Designing a nanobody against holo-[acyl-carrier-protein] synthase

The target is holo-[acyl-carrier-protein] synthase from an unclassified member of Candidatus Melainabacteria, possibly a single domain: MIENFFIGTDIECIKRFETIKPDDKFSEKVYTNIELEYCFKKQYPAQHLAVRFAAKEAIIKALSASGVLQVNYTDIEIRNDKNNIPTAKVNTNIMKSYKIKISLSHCEDKAIAFVLLEKVE

The starting binder is a nanobody: QVQLVESGGGLVQAGGSLRLSCAASGFTFLSLLNRWYRQAPGKEREWVAAIFPGGDLQYYADSVKGRFTISRDNAKNTVYLQMNSLKPEDTAVYYCNVRDSAGLSSNYHYWGQGTQVTVSA

Predicted starting complex, target first:
Amino acid sequence: MIENFFIGTDIECIKRFETIKPDDKFSEKVYTNIELEYCFKKQYPAQHLAVRFAAKEAIIKALSASGVLQVNYTDIEIRNDKNNIPTAKVNTNIMKSYKIKISLSHCEDKAIAFVLLEKVE
Amino acid sequence: QVQLVESGGGLVQAGGSLRLSCAASGFTFLSLLNRWYRQAPGKEREWVAAIFPGGDLQYYADSVKGRFTISRDNAKNTVYLQMNSLKPEDTAVYYCNVRDSAGLSSNYHYWGQGTQVTVSA
């Protein structure tokens, strides 16, 4: 039943995010209030910003592959659960027909996200 | 419907202090990013300060850092801007702003009508 699965991936240079401020137009376009608060409480926000951007890009790619278009970055919210495992919530009605899993990782200079999307209807 | 009402503006001598208040109705501040902006005559509106929903993370424009303090009282649904060591260049209309990032289609910003601050030499 592989036809019901869609994937997305994205890689980002962490250095691009080192100059990002919470009040920038980029930050307002891309991140939710909760994501900004989480990232900017960290000693080094850039890696957390980069991997969340990569996650959103990967999610948009997976949704596009499934035929879902016009998803804004702020419709997607990346959080950590009680075990510090990254999860994604997409605030659209279409998500009732999908299940989503994400995996995030980074090294010194790069952040990567992988998304598995399952259409369940 | 969200309404934001600023108060506490007025005329003050250079070196003086004022405390601005922004009271919200129709919403609670719990998940909202609160900001202060200002606009001097003939100039573009500029960001001054922000306080995140948790209440313990604040950001300031370089021009006011060390002189201004943003705070919030969630029980009173009110945000404050304490302005100390005021300078003539702080003369502006000060606006309260709330960012709601939970929307399905786009970020919403809510604005107050503004309160005038005039700092005389």

The site includes helical target residues Glu28, Asn33, Leu36, Glu37, Phe40 and Lys41, and loop residues Pro22, Asp23, Tyr31 and Thr32. All structures and binding effects described here are computed, not measured. Numbering is sequential along each chain, without antibody conventions. Each trial makes replacements in the parent, the best binder so far.

Trial 1. Glutamine goes in place of Leu33 in CDR1, which packs against target Asn33, and leucine in place of Pro53 in CDR2, which grazes target Asn33 and Glu37. The predicted outcome for engagement of the target is a loss. No reliable bound structure emerges, so contacts cannot apportion the blame.

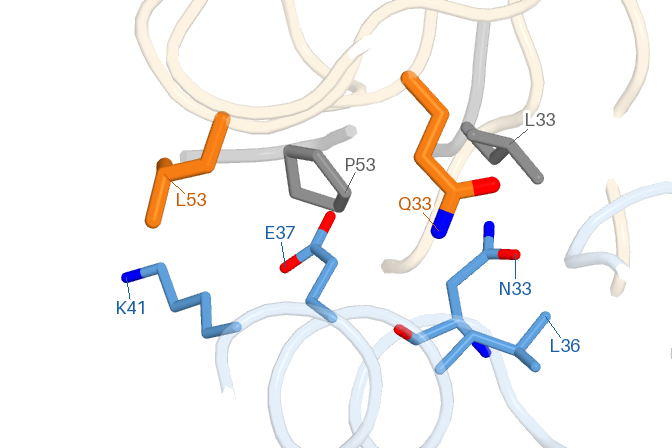
Gln33 and Leu53 near target Asn33 and Glu37, with old side chains gray, new ones orange and target residues blue. Only one of the repeated predictions is pictured each time, with dashes for its possible hydrogen bonds; the discussion ignores those that don't recur across predictions.

Trial 2. Leucine again stands in place of Pro53, now with aspartate in place of Gly55; both original CDR2 residues brush target Glu37. The target is expected to find this variant a looser partner. Its placement is uncertain, but leucine may crowd the loop, and aspartate may repel the glutamate.

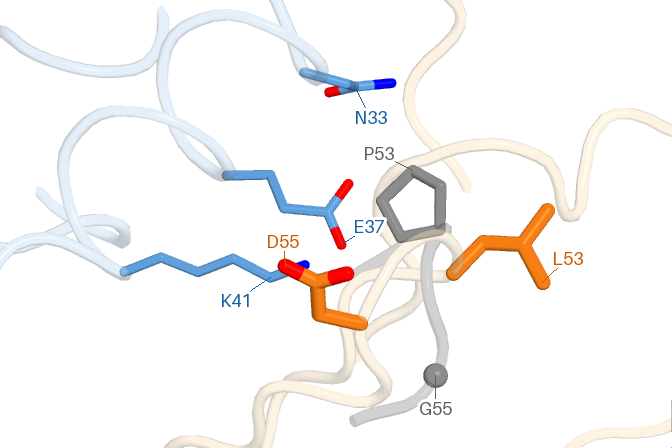
Leu53 and Asp55, overlaid on the parent's pose, near target Asn33 and Glu37.

Trial 3. Threonine goes in place of Phe52, arginine in place of Asp56, and glutamate in place of Asp100. Phe52 lies against target Pro22, Leu36 and Glu37. Asp56, also in CDR2, forms a salt bridge with target Lys41 close to the like-charged Glu37, while Asp100 in CDR3 skims target Asn33. It would seem that predicted affinity ends up lower. No dependable complex is obtained; removing the ring and reversing the charge are both plausible causes.

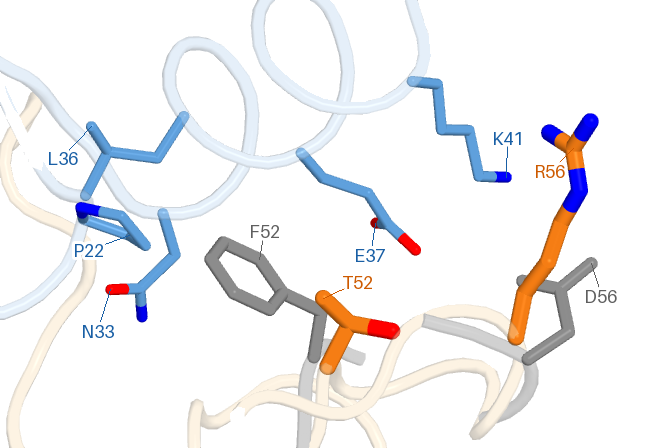
Thr52 and Arg56, overlaid on the parent's pose, near target Pro22, Leu36, Glu37 and Lys41.

Trial 4. Lysine alone goes in place of Asp56, the partner of target Lys41. The computed outcome for engagement is a loss, and the binding geometry is unresolved. Repulsion from Lys41 probably outweighs any attraction to target Glu37, which would also fit the arginine variant.

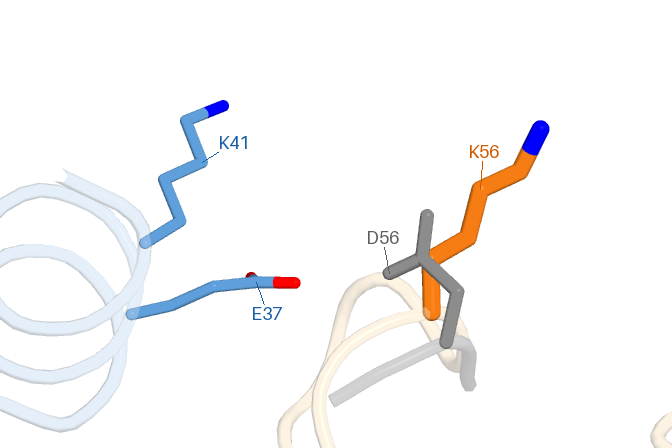
Lys56 beside target Glu37 and Lys41.

Trial 5. Asparagine goes in place of Pro53, which lightly touches target Asn33 and Glu37. The target is predicted to find this an essentially unchanged partner. Asn53 still grazes Glu37, although binder Leu33 loses its packing and binder Gly54 its hydrogen bond. Proline thus seems dispensable, and the starting design remains the parent.

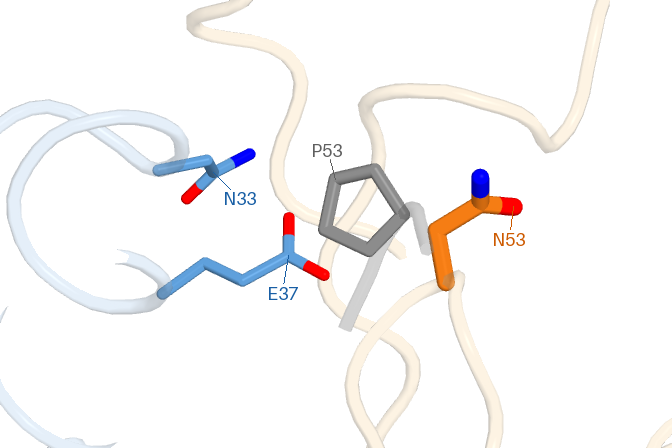
Asn53 near target Asn33 and Glu37.

Trial 6. Histidine goes in place of Arg35, arginine in place of Phe52, and tyrosine in place of Gly103. Arg35 in CDR1 pairs with target Glu28, Phe52 covers target Pro22, Leu36 and Glu37, and Gly103 in CDR3 brushes target Asp75. These replacements appear to leave modelled affinity lower. The variant cannot be placed reliably, but a mostly neutral histidine is probably a poor substitute in the salt bridge, and arginine may suit the hydrophobic patch badly.

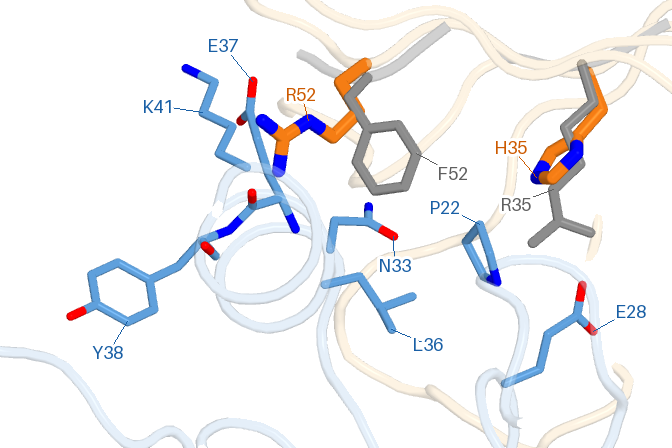
His35 and Arg52, overlaid on the parent's pose, near target Pro22, Glu28, Leu36 and Glu37.

Trial 7. Threonine goes in place of Ser101 in CDR3, which packs against target Thr32 and hydrogen-bonds to the backbone of target Asn33. The predicted outcome for engagement is a large improvement. Thr101 keeps both contacts and also packs against Asn33. Elsewhere, binder Arg99 gains a salt bridge to target Glu28, and binder Ser106 gains hydrogen bonds to target Thr74. The added methyl group probably fills space and steadies the loop while preserving the hydroxyl. This variant becomes the parent.

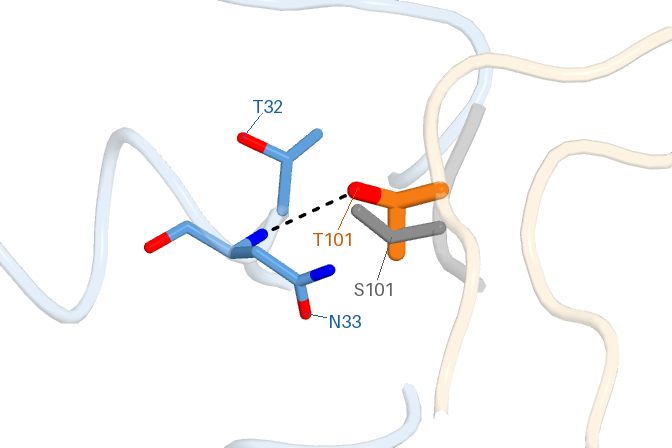
Thr101 against target Thr32 and Asn33.

Trial 8. Phenylalanine goes in place of Leu57 in CDR2, now resting on target Glu37, Phe40 and Lys41, and proline in place of Leu104 in CDR3, which has no persistent contact. The target is expected to find this a tighter partner. Phe57 packs against Phe40 and Lys41, and Pro104 grazes target Asn91, though binder Phe52 leaves target Pro22. Aromatic packing or a stiffer loop could be responsible. Both replacements are carried forward.

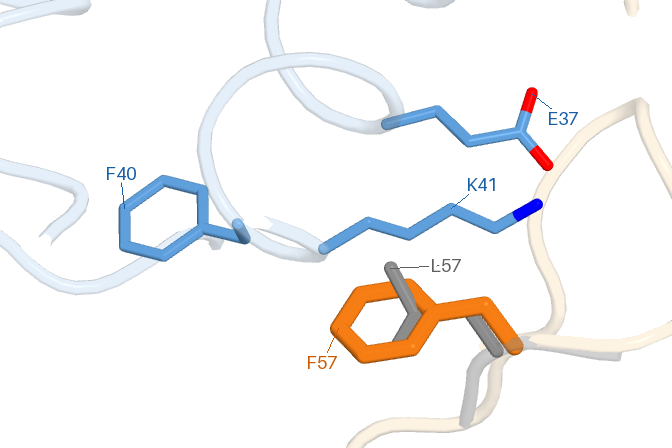
Phe57 beside target Glu37, Phe40 and Lys41.

Trial 9. Tyrosine goes in place of both Leu33 and Gly103, glutamate in place of Tyr59 in CDR2, and glutamine in place of Thr101. The old residues contact, respectively, target Asn33, Asn91, Pro22, and the Thr32–Asn33 pair. It would seem that predicted affinity is left far lower. New contacts do form: Tyr33 reaches target Asp23, Gln101 the backbone of target Tyr31, and Tyr103 target Thr92 and Asn93. However, binder Arg99 loses its hydrogen bonds to the backbone of target Glu28 and Tyr31, and framework Trp47 leaves Asp23. The added bulk may displace these more valuable contacts.

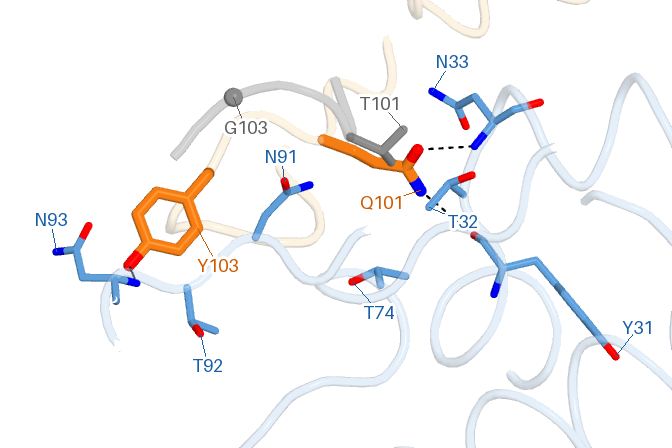
Gln101 and Tyr103 near target Tyr31 to Asn33 and Asn91 to Asn93.

Trial 10. Serine goes in place of Arg35, the salt-bridge partner of target Glu28, and leucine in place of Asn107 in CDR3, which hydrogen-bonds to that glutamate's backbone and packs against target Thr74. The computed outcome for engagement is a large loss, with no trustworthy pose. Neither new side chain can reproduce the old link to Glu28, a likely explanation.

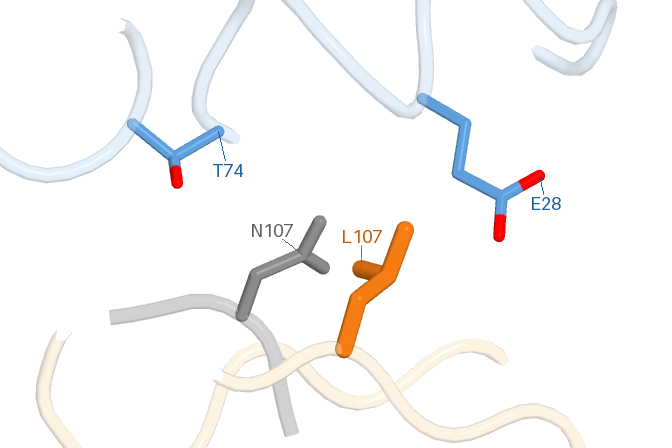
Leu107 near target Glu28 and Thr74.

Trial 11. Asparagine goes in place of Leu32 in CDR1, which only skims target Asn33. The target is predicted to find this a practically unchanged partner. Binder Asn32 makes the same slight contact, suggesting that this side chain contributes little. The parent is retained.

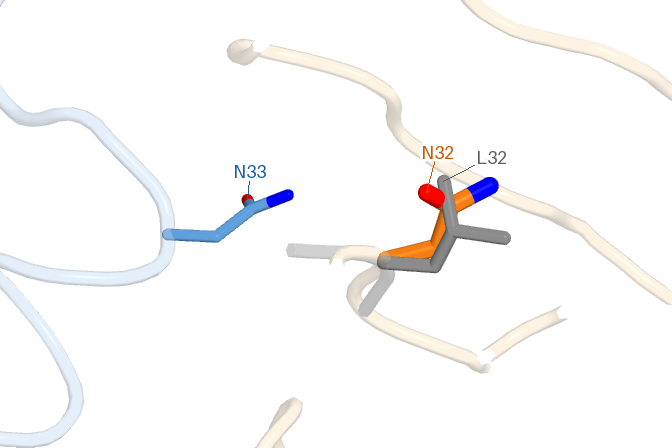
Binder Asn32 near target Asn33.

Trial 12. In CDR3, glycine goes in place of Ser105 and Ser106, alanine in place of Asn107, and isoleucine in place of Tyr108. Ser106 hydrogen-bonds to target Thr74 and Asp75, Asn107 contacts target Glu28 and Thr74, and the other two lack stable contacts. These replacements appear to leave modelled affinity higher. Both glycines now bond through their backbones to Asp75, and Ala107 likewise to Thr74, while Ile108 stays free. Binder Thr101 gains packing against Thr74, and binder Ala102 and Pro104 engage target Asn91. Smaller side chains probably let the main chain settle closer. Asn107 is evidently replaceable, which points toward Arg35 in trial 10. All four replacements enter the parent.

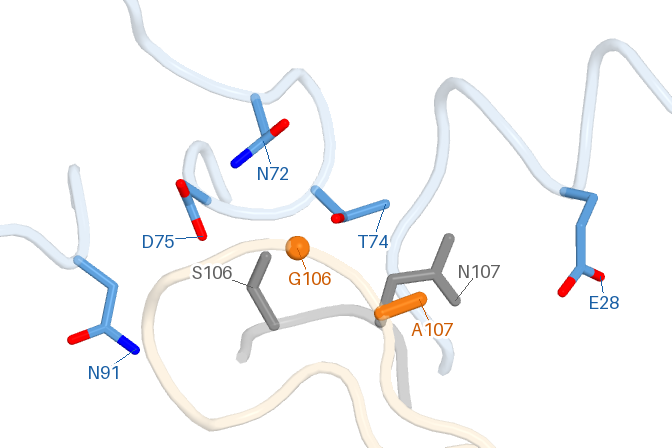
Gly106 and Ala107 near target Glu28, Thr74 and Asp75.

Trial 13. Serine goes in place of Leu30, Gly54 and Gly55. Leu30 in CDR1 has no lasting contact, Gly54 bonds through its backbone to target Glu37, and Gly55 brushes the same residue. The predicted outcome for engagement is no appreciable change. Ser54 adds hydrogen bonds to Glu37 and target Lys41, but binder Asp56 loses its salt bridge, so one polar contact may simply substitute for another. The parent stands.

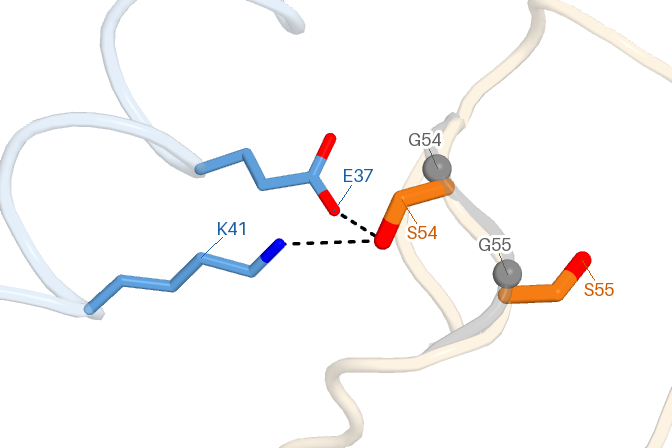
Ser54 and Ser55 beside target Glu37 and Lys41.

Trial 14. Threonine goes in place of Ser31 in CDR1, with serine in place of Ala102 and asparagine in place of His109 in CDR3. The old residues hydrogen-bond to target Asn33, Asn91 and Glu28 respectively, the first two through their backbones. The target is expected to find this a tighter partner. Asn109 keeps its bond, but Thr31 loses contact and Ser102 only grazes Asn91, so the contacts do not explain the gain. All three are carried forward.

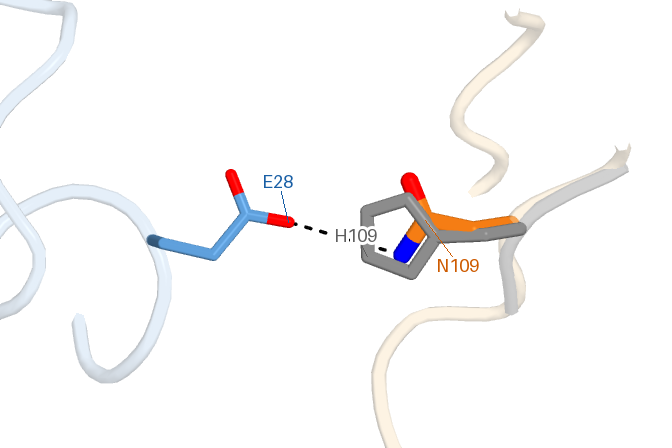
Asn109 beside target Glu28.

Trial 15. Asparagine goes in place of Arg35, leucine in place of Phe52, lysine in place of Arg99, and aspartate in place of Gly106. Both arginines pair with target Glu28, and Arg99 also bonds to target Tyr31 and Asn33. Phe52 rests on target Leu36 and Glu37, and Gly106 bonds to target Asp75. It would seem that predicted affinity falls much lower, and no credible pose remains. Lysine probably cannot sustain arginine's several hydrogen bonds, and Asp106 may repel Asp75, but no single cause is isolated.

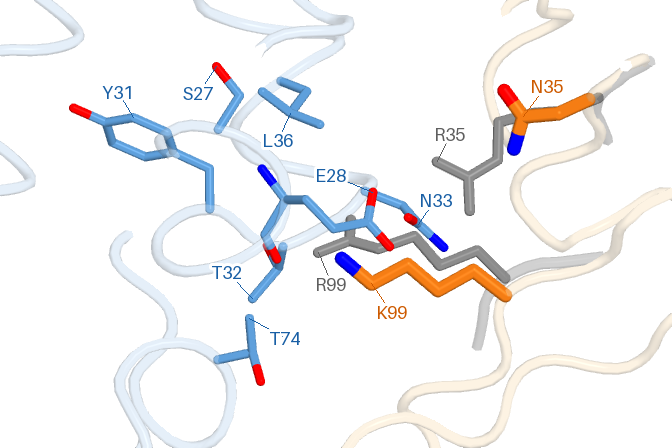
Asn35 and Lys99, overlaid on the parent's pose, near target Glu28, Tyr31 and Asn33.

The best design is that of trial 14, which also carries the replacements from trials 7, 8 and 12. It has a confidently modelled interface and is predicted to bind far better than the start.

Its sequence is: QVQLVESGGGLVQAGGSLRLSCAASGFTFLTLLNRWYRQAPGKEREWVAAIFPGGDFQYYADSVKGRFTISRDNAKNTVYLQMNSLKPEDTAVYYCNVRDTSGPGGAINYWGQGTQVTVSA

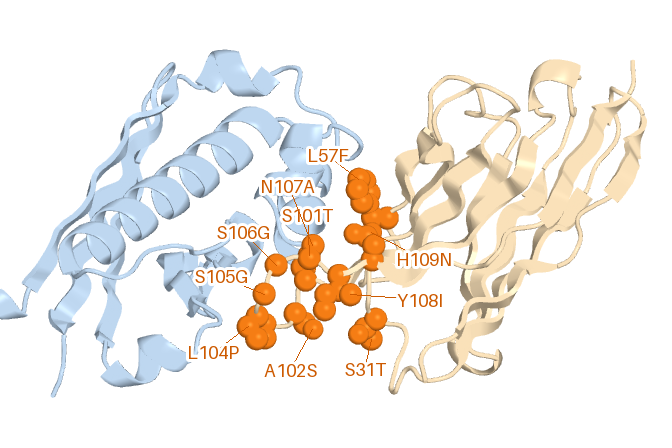
The final complex, with the target pale blue, the binder pale orange and replaced side chains as orange spheres.

The predictions favor arginines at binder positions 35 and 99 to hold target Glu28 and its neighboring backbone, and threonine at 101, the one individually isolated gain, against target Thr32 and Asn33. They favor aromatic rings at 52 and 57 over target Leu36 and Phe40, and small residues at 105 to 107 whose backbones can reach target Thr74 and Asp75. Target Lys41 appears to suit an acidic or hydroxyl-bearing partner.

The predictions disfavor a positive charge at binder position 56. Leucine at 53, added bulk at 101 and 103, and removal of Arg35, Phe52 or Arg99 also appear best avoided, although these were tested only in combinations.